Side-chain replacements in a nanobody against ribosomal protein bS20

The target was the bacterial small ribosomal subunit protein bS20.

Target sequence: MPNLKSSKKRARQAIKRTAYNRYWRKTMKTYIKKARKAILAGNLEEARKLVYDAQRMIDKVASKGVIHKREAARRKSRIMGMLAKAEKSMAQTQE

Starting nanobody, numbered sequentially along the chain: DVQLVESGGGLVQAGGSLRLSCAASGFTFIDYAMYWGRQAPGKGREWVSGIYMGTNKAAYASSVKGRFTISRDNAKNTLYLQMNNLKPEDTALYYCVKYSVYYDSSEGAYEFFNYWGQGTQVTVSS

All structures and outcomes here were computed rather than measured, with each change judged from a prediction of the interface.

In the first trial, introducing Y52F left predicted binding about steady. The binder's Tyr52, in CDR2, lay against the target's Ala41, and phenylalanine did the same. The two side chains differ only by a hydroxyl group, which apparently contributed little here. The replacement was not kept, and the starting design remained the current lead.

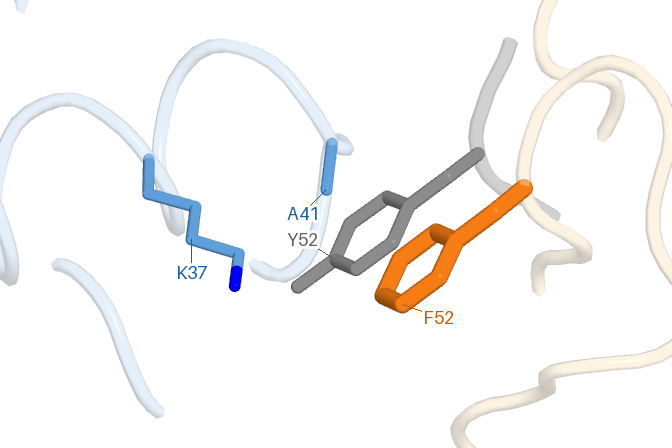
Y52F beside the target's Lys37 and Ala41, with the old side chain in gray, the new one in orange and target residues in blue. Dashes in these pictures mark polar contacts in a single prediction; the description keeps to bonds found in a majority of the models.

The Y99L form of the binder was predicted to grip the target less tightly. In CDR3, Tyr99 had made a hydrogen bond to the backbone of the target's Ile39 while resting against Leu40 and Gly42. The leucine variant could not be placed reliably on the target, so its contacts were unknown. Leucine is shorter and has no hydroxyl, which suggested that hydrophobic character alone was not enough here.

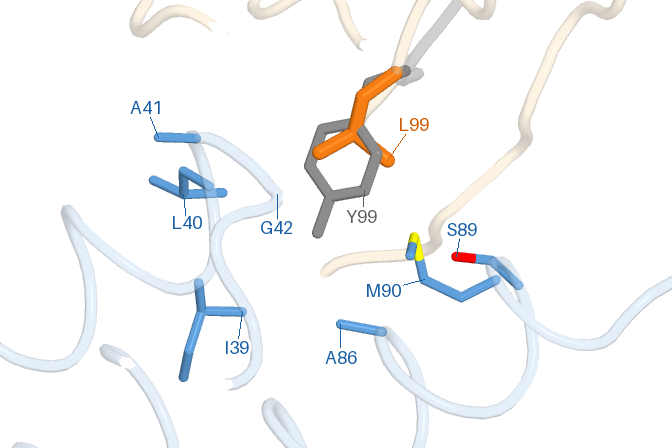
Y99L near the target's Ile39, Leu40 and Gly42.

With E111P, the binder was expected to bind far less tightly. Glu111 in CDR3 had formed a salt bridge with the target's Lys85, and no dependable bound arrangement emerged for the variant. Proline removes the negative charge and also restricts the backbone, so either the lost pairing or a distorted loop could have been responsible.

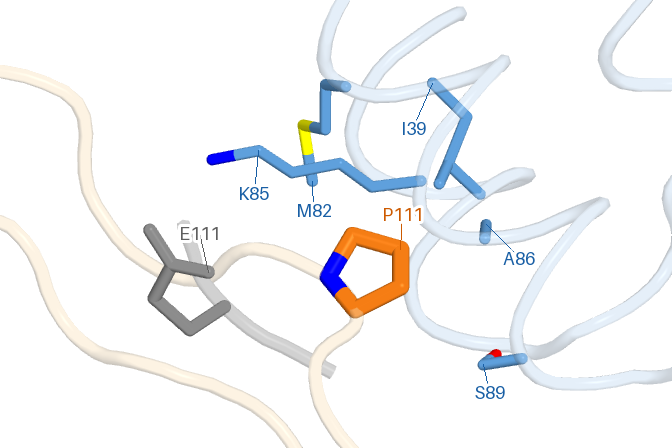
E111P laid onto the earlier design's pose, near the target's Lys85.

Introducing F112E gave much looser predicted binding. The binder's Phe112, also in CDR3, had nestled among the target's Ile39, Met82, Lys85 and Ala86, a largely nonpolar patch on its helices. The variant's position on the target was uncertain. Burying a carboxylate means stripping away its water, and the nearby lysine probably could not make up for that cost and the loss of the ring.

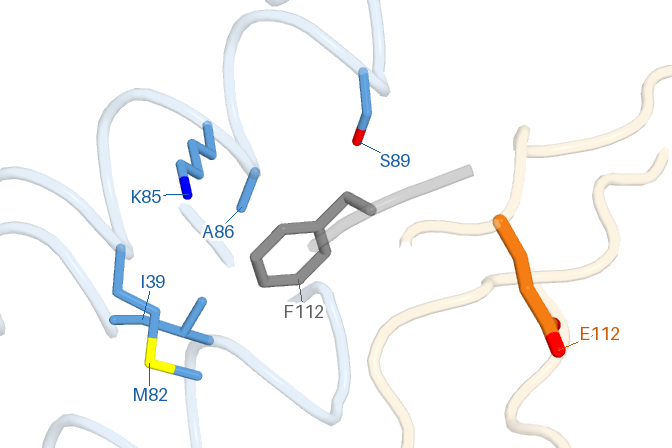
F112E laid onto the earlier design's pose, among the target's Ile39, Met82, Lys85 and Ala86.

The Y99H/F112Q form had a far weaker predicted grip, and no reliable model of the complex. Histidine is too short to put a polar group where Tyr99 had reached the backbone of the target's Ile39. Glutamine offered a polar amide to the greasy patch that had held Phe112. Both were plausible liabilities, but their effects could not be separated.

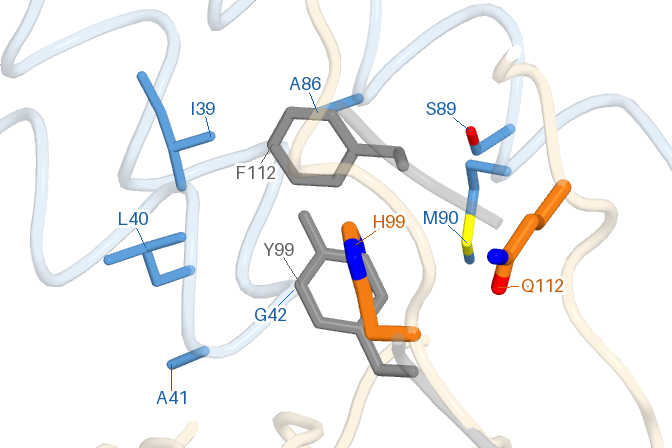
Y99H/F112Q with target residues including Ile39, Gly42 and Ala86.

With Y52F/V101P, the binder was expected to bind more tightly. Position 52 moved from the target's Ala41 to Gly42 and Asn43, while Pro101 in CDR3 kept the contact that valine had made with Leu40. Elsewhere, the binder's Tyr35 gained a hydrogen bond to the backbone of Gly42. Proline may have held CDR3 in a shape that seated the binder better. Y52F alone had made little difference, but V101P was not tested alone, so the gain could have required both. The pair was carried forward in the current lead.

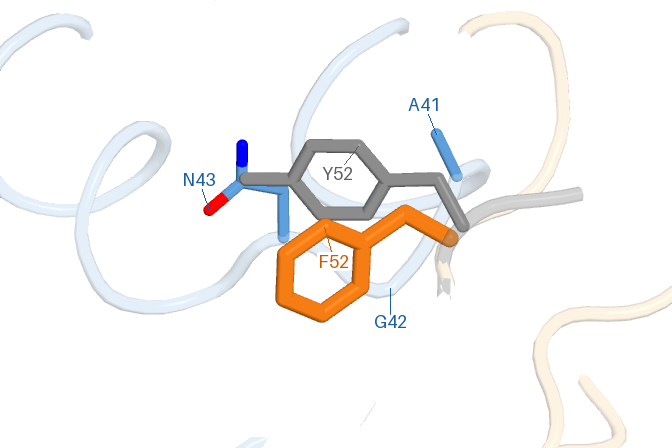
Y52F beside the target's Ala41, Gly42 and Asn43, with the old binder laid onto the new pose.

Introducing Y110N loosened predicted binding greatly. Tyr110 in CDR3 had covered the target's Leu40 and Met82, and its backbone had made a hydrogen bond to Lys85. The asparagine variant found no convincing placement. A backbone bond can in principle survive a side-chain change, so the likelier problem was that a small polar amide could not cover those hydrophobic residues as the ring had.

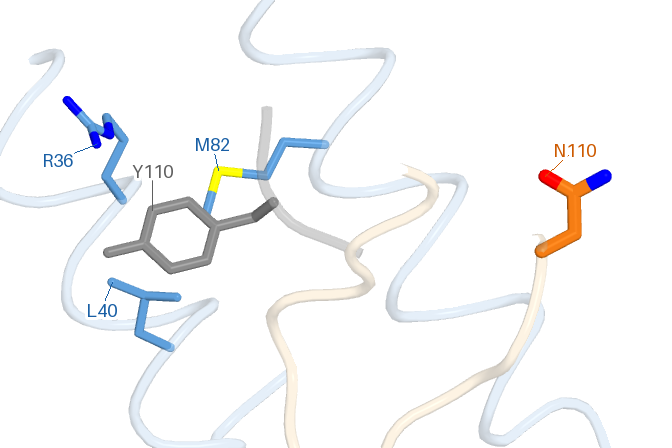
Y110N laid onto the earlier design's pose, near the target's Arg36, Leu40 and Met82.

The Y99V/F112I form was predicted to hold the target far less tightly, and its bound geometry was unresolved. Valine could not supply the hydrogen bond from Tyr99 to the target's Ile39 backbone, and isoleucine lacked the flat face that Phe112 had presented around Met82 and Ala86. Both replacements were hydrophobic, which hinted that reach and shape mattered too, although neither could be blamed individually.

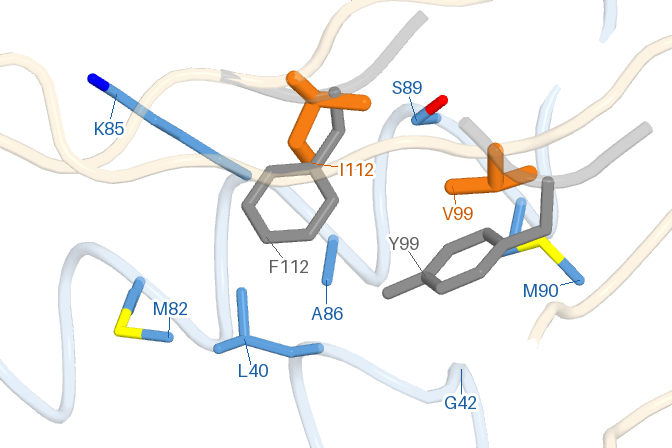
Y99V/F112I with target residues including Gly42, Met82, Lys85 and Ala86.

With Y110R, much weaker binding was expected. Arginine is long enough to span the space that Tyr110 had filled over the target's Leu40 and Met82, yet the variant had no trustworthy pose. It is flexible, and its positive charge would sit near the target's Arg36 and Lys85. Taken with the asparagine result, this suggested that the site preferred a broad, uncharged ring.

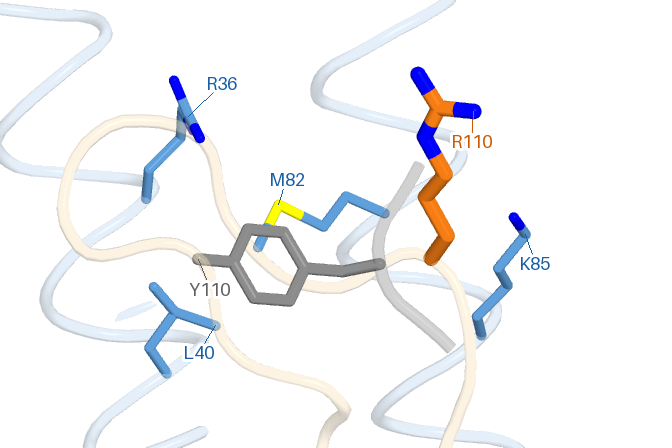
Y110R laid onto the earlier design's pose, near the target's Arg36, Leu40, Met82 and Lys85.

Introducing F112R also gave far looser predicted binding, with no clear placement on the target. The ring that had lain against the target's Ile39, Met82 and Ala86 gave way to a positive side chain next to Lys85. Since glutamate had fared poorly too, the sign of the charge seemed less important than the loss of a well-fitting nonpolar group.

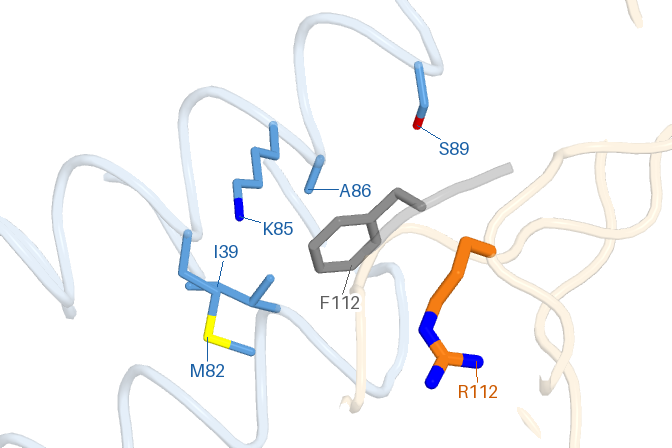
F112R laid onto the earlier design's pose, among the target's Ile39, Met82, Lys85 and Ala86.

The F112L form had a much weaker grip in the prediction, and it too could not be positioned with confidence. This was an informative comparison, because leucine keeps the hydrophobic character of phenylalanine and adds no charge. The patch formed by the target's Ile39, Met82, Lys85 and Ala86 apparently needed the size or flatness of the ring as well.

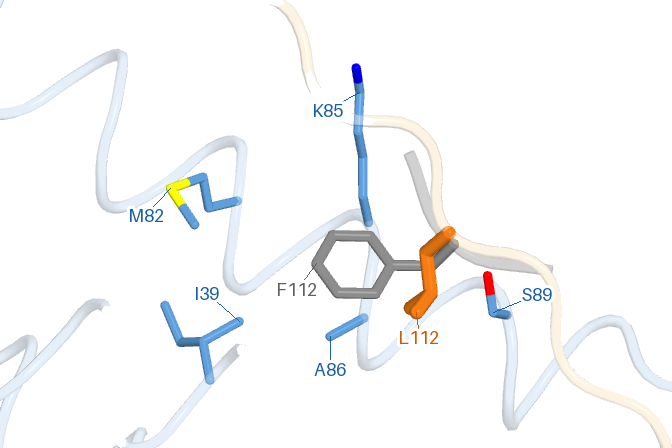
F112L among the target's Ile39, Met82, Lys85 and Ala86.

With P101V/E111W, the binder was expected to bind far less tightly, and its pose was uncertain. Pro101 had touched the target's Leu40, while Glu111 had both leaned on Lys85 and paired with its charge. Restoring valine alone would have recreated the Y52F design, which had performed like the starting binder. The larger fall here therefore pointed to tryptophan, which is bulky and cannot form the salt bridge.

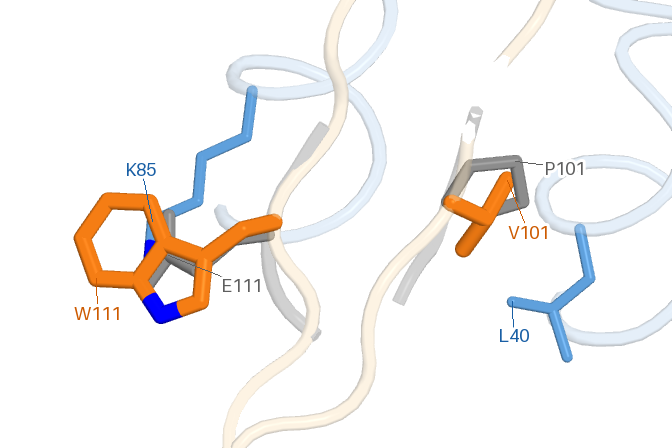
P101V/E111W near the target's Leu40 and Lys85.

Introducing Y35L/M53A greatly weakened predicted binding and left no dependable model of the contacts. Tyr35 in CDR1 had made a hydrogen bond to the backbone of the target's Gly42 and lain against Met90. Met53 in CDR2 had touched Ala41 and shared a backbone-to-backbone hydrogen bond with it. Leucine removed the hydroxyl and alanine removed most of a side chain, so either could have caused the loss.

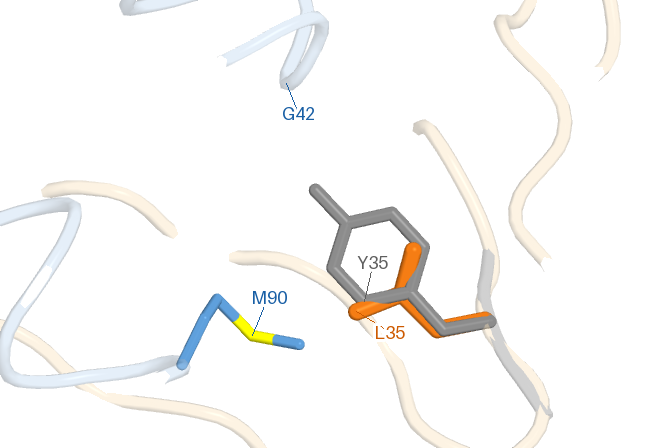
Y35L laid onto the earlier design's pose, near the target's Gly42 and Met90.

The Y99K form was predicted to grip far less tightly, again without a credible bound arrangement. Lysine can donate hydrogen bonds, but it is flexible and costly to remove from water. It seemed a poor substitute for Tyr99, whose rigid ring had rested on the target's Gly42 while holding a hydroxyl at the backbone of Ile39.

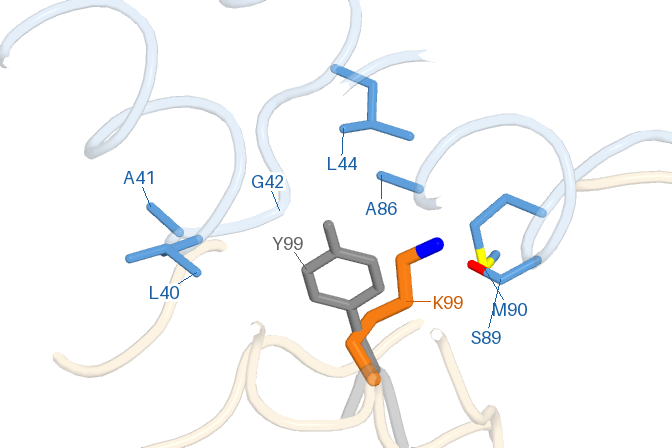
Y99K laid onto the earlier design's pose, near the target's Leu40, Ala41 and Gly42.

With A33T, the binder was expected to bind more tightly. Ala33 in CDR1 had only grazed the target's Ala41 and Gly42. Threonine sat against Ala41 and made a hydrogen bond to its backbone. Its hydroxyl and methyl groups probably suited a small gap that offered both a polar backbone partner and a little nonpolar surface. A33T joined Y52F/V101P in the current lead.

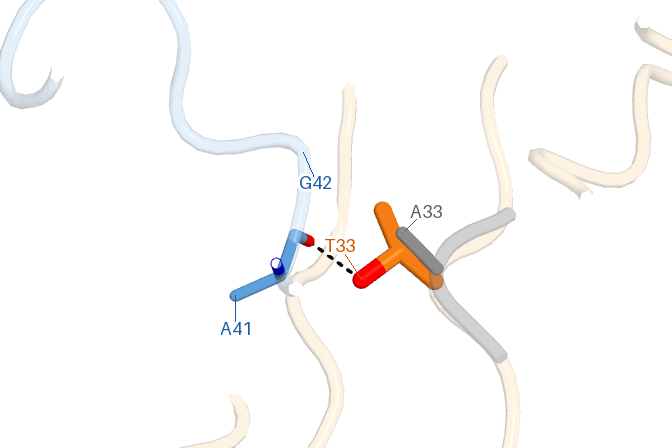
A33T beside the target's Ala41 and Gly42.

Introducing Y99E/F112A produced far looser predicted binding and an unresolved complex. In the current lead, Tyr99 bonded to the target's Ile39 backbone and touched Ala41 and Gly42, while the contacts of Phe112 now included Leu40. A charged glutamate cannot donate a hydrogen bond, and alanine would leave the hydrophobic patch mostly uncovered. The trial did not show how much each contributed.

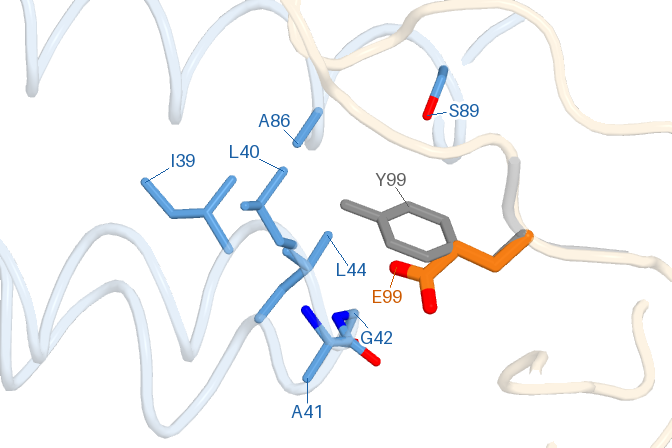
Y99E laid onto the earlier design's pose, near the target's Ile39, Ala41 and Gly42.

The F112L form, made this time from the lead containing Thr33, again had a far weaker predicted grip. Here the model did give contacts, in a shifted pose. Leucine touched the target's Lys85 and Ser89, having lost the contacts that phenylalanine made with Ile39, Leu40, Met82 and Ala86. This supported the idea that the ring helped fix the binder in place, and the gain from A33T did not compensate for its removal.

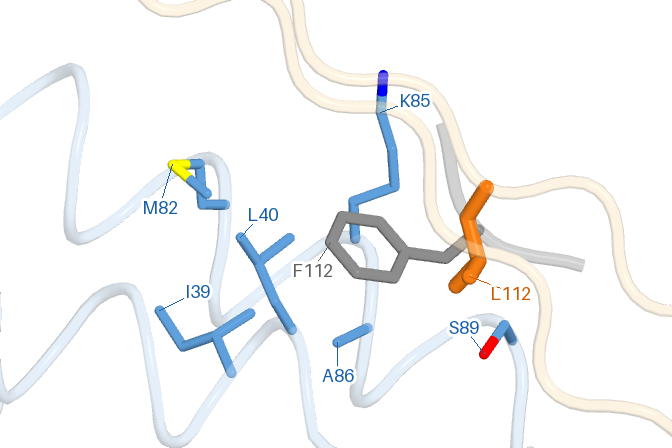
F112L with target residues including Ile39, Met82, Lys85 and Ser89.

With T33N, the binder was expected to bind much less tightly. Thr33 had touched the target's Ala41 and bonded to its backbone, whereas asparagine gave up both interactions and bonded to the backbone of Leu40. The binder's framework Arg45 also gained a hydrogen bond to the target's Thr93. New bonds thus did not guarantee a better prediction. The larger amide may have fitted poorly where alanine and threonine were accommodated, though the contacts did not fully explain so large a drop.

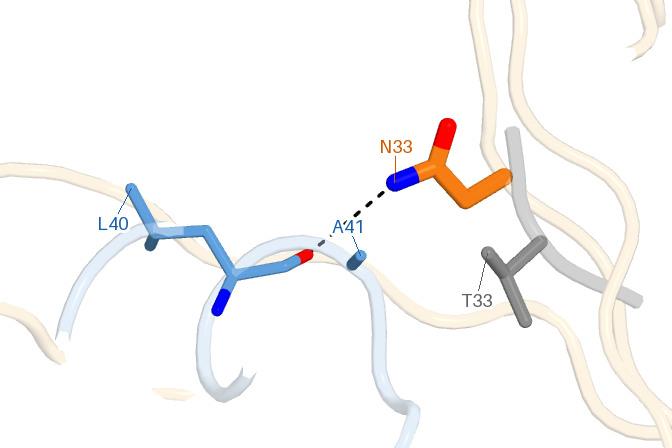
T33N beside the target's Leu40 and Ala41.

Introducing N114T gave far tighter predicted binding. In the current lead, Asn114 in CDR3 made a hydrogen bond to the backbone of the target's Ser89. Threonine preserved that bond and also fitted against Ser89. Its compact, branched side chain has fewer ways to move and may have settled more snugly on the helix, although this modest change in contacts accounted only partly for the size of the gain. The replacement was kept.

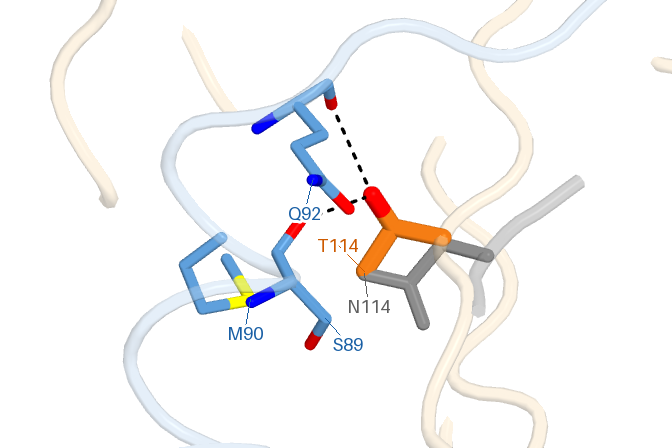
N114T near the target's Ser89, Met90 and Gln92.

The best design overall carried A33T/Y52F/V101P/N114T. It was predicted to bind far better than the starting nanobody, and its interface was modelled with confidence.

Final sequence: DVQLVESGGGLVQAGGSLRLSCAASGFTFIDYTMYWGRQAPGKGREWVSGIFMGTNKAAYASSVKGRFTISRDNAKNTLYLQMNNLKPEDTALYYCVKYSPYYDSSEGAYEFFTYWGQGTQVTVSS

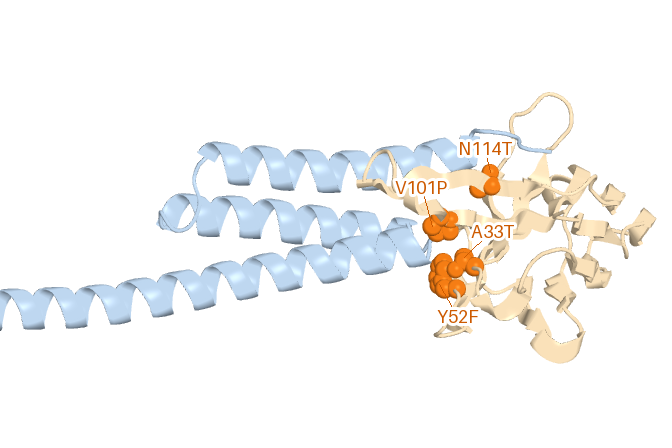
The whole final complex, with the target in pale blue, the binder in pale orange and the side chains changed by A33T/Y52F/V101P/N114T as orange spheres.

The predictions favored a binder that covered the target's nonpolar helical surface with aromatic rings. Phe112 lay against the target's Ile39, Leu40, Met82, Lys85 and Ala86, and Tyr110 covered Leu40 and Met82. Beside them, the binder's Glu111 supplied a negative partner for Lys85, though the replacements tried did not separate charge from shape at that position.

They also favored uncharged hydroxyl-bearing side chains that could reach the target's backbone. The binder's Tyr99 bonded to Ile39, Thr33 to Ala41, Tyr35 to Gly42 and Thr114 to Ser89. Compact threonine was preferred to asparagine at both 33 and 114. Phe52, against the target's Gly42 and Asn43, and Pro101, against Leu40, were favored as a pair. The framework residues Trp47 and Arg45 met the target's Met90 and Thr93, but their importance was untested.

The changes to avoid, according to these predictions, were charged or smaller side chains in place of the rings at binder positions 99, 110 and 112, and proline or probably tryptophan at 111. Even hydrophobic leucine fell short at 99 and 112. The modelled gains came from keeping those residues and improving the fit around them with small replacements.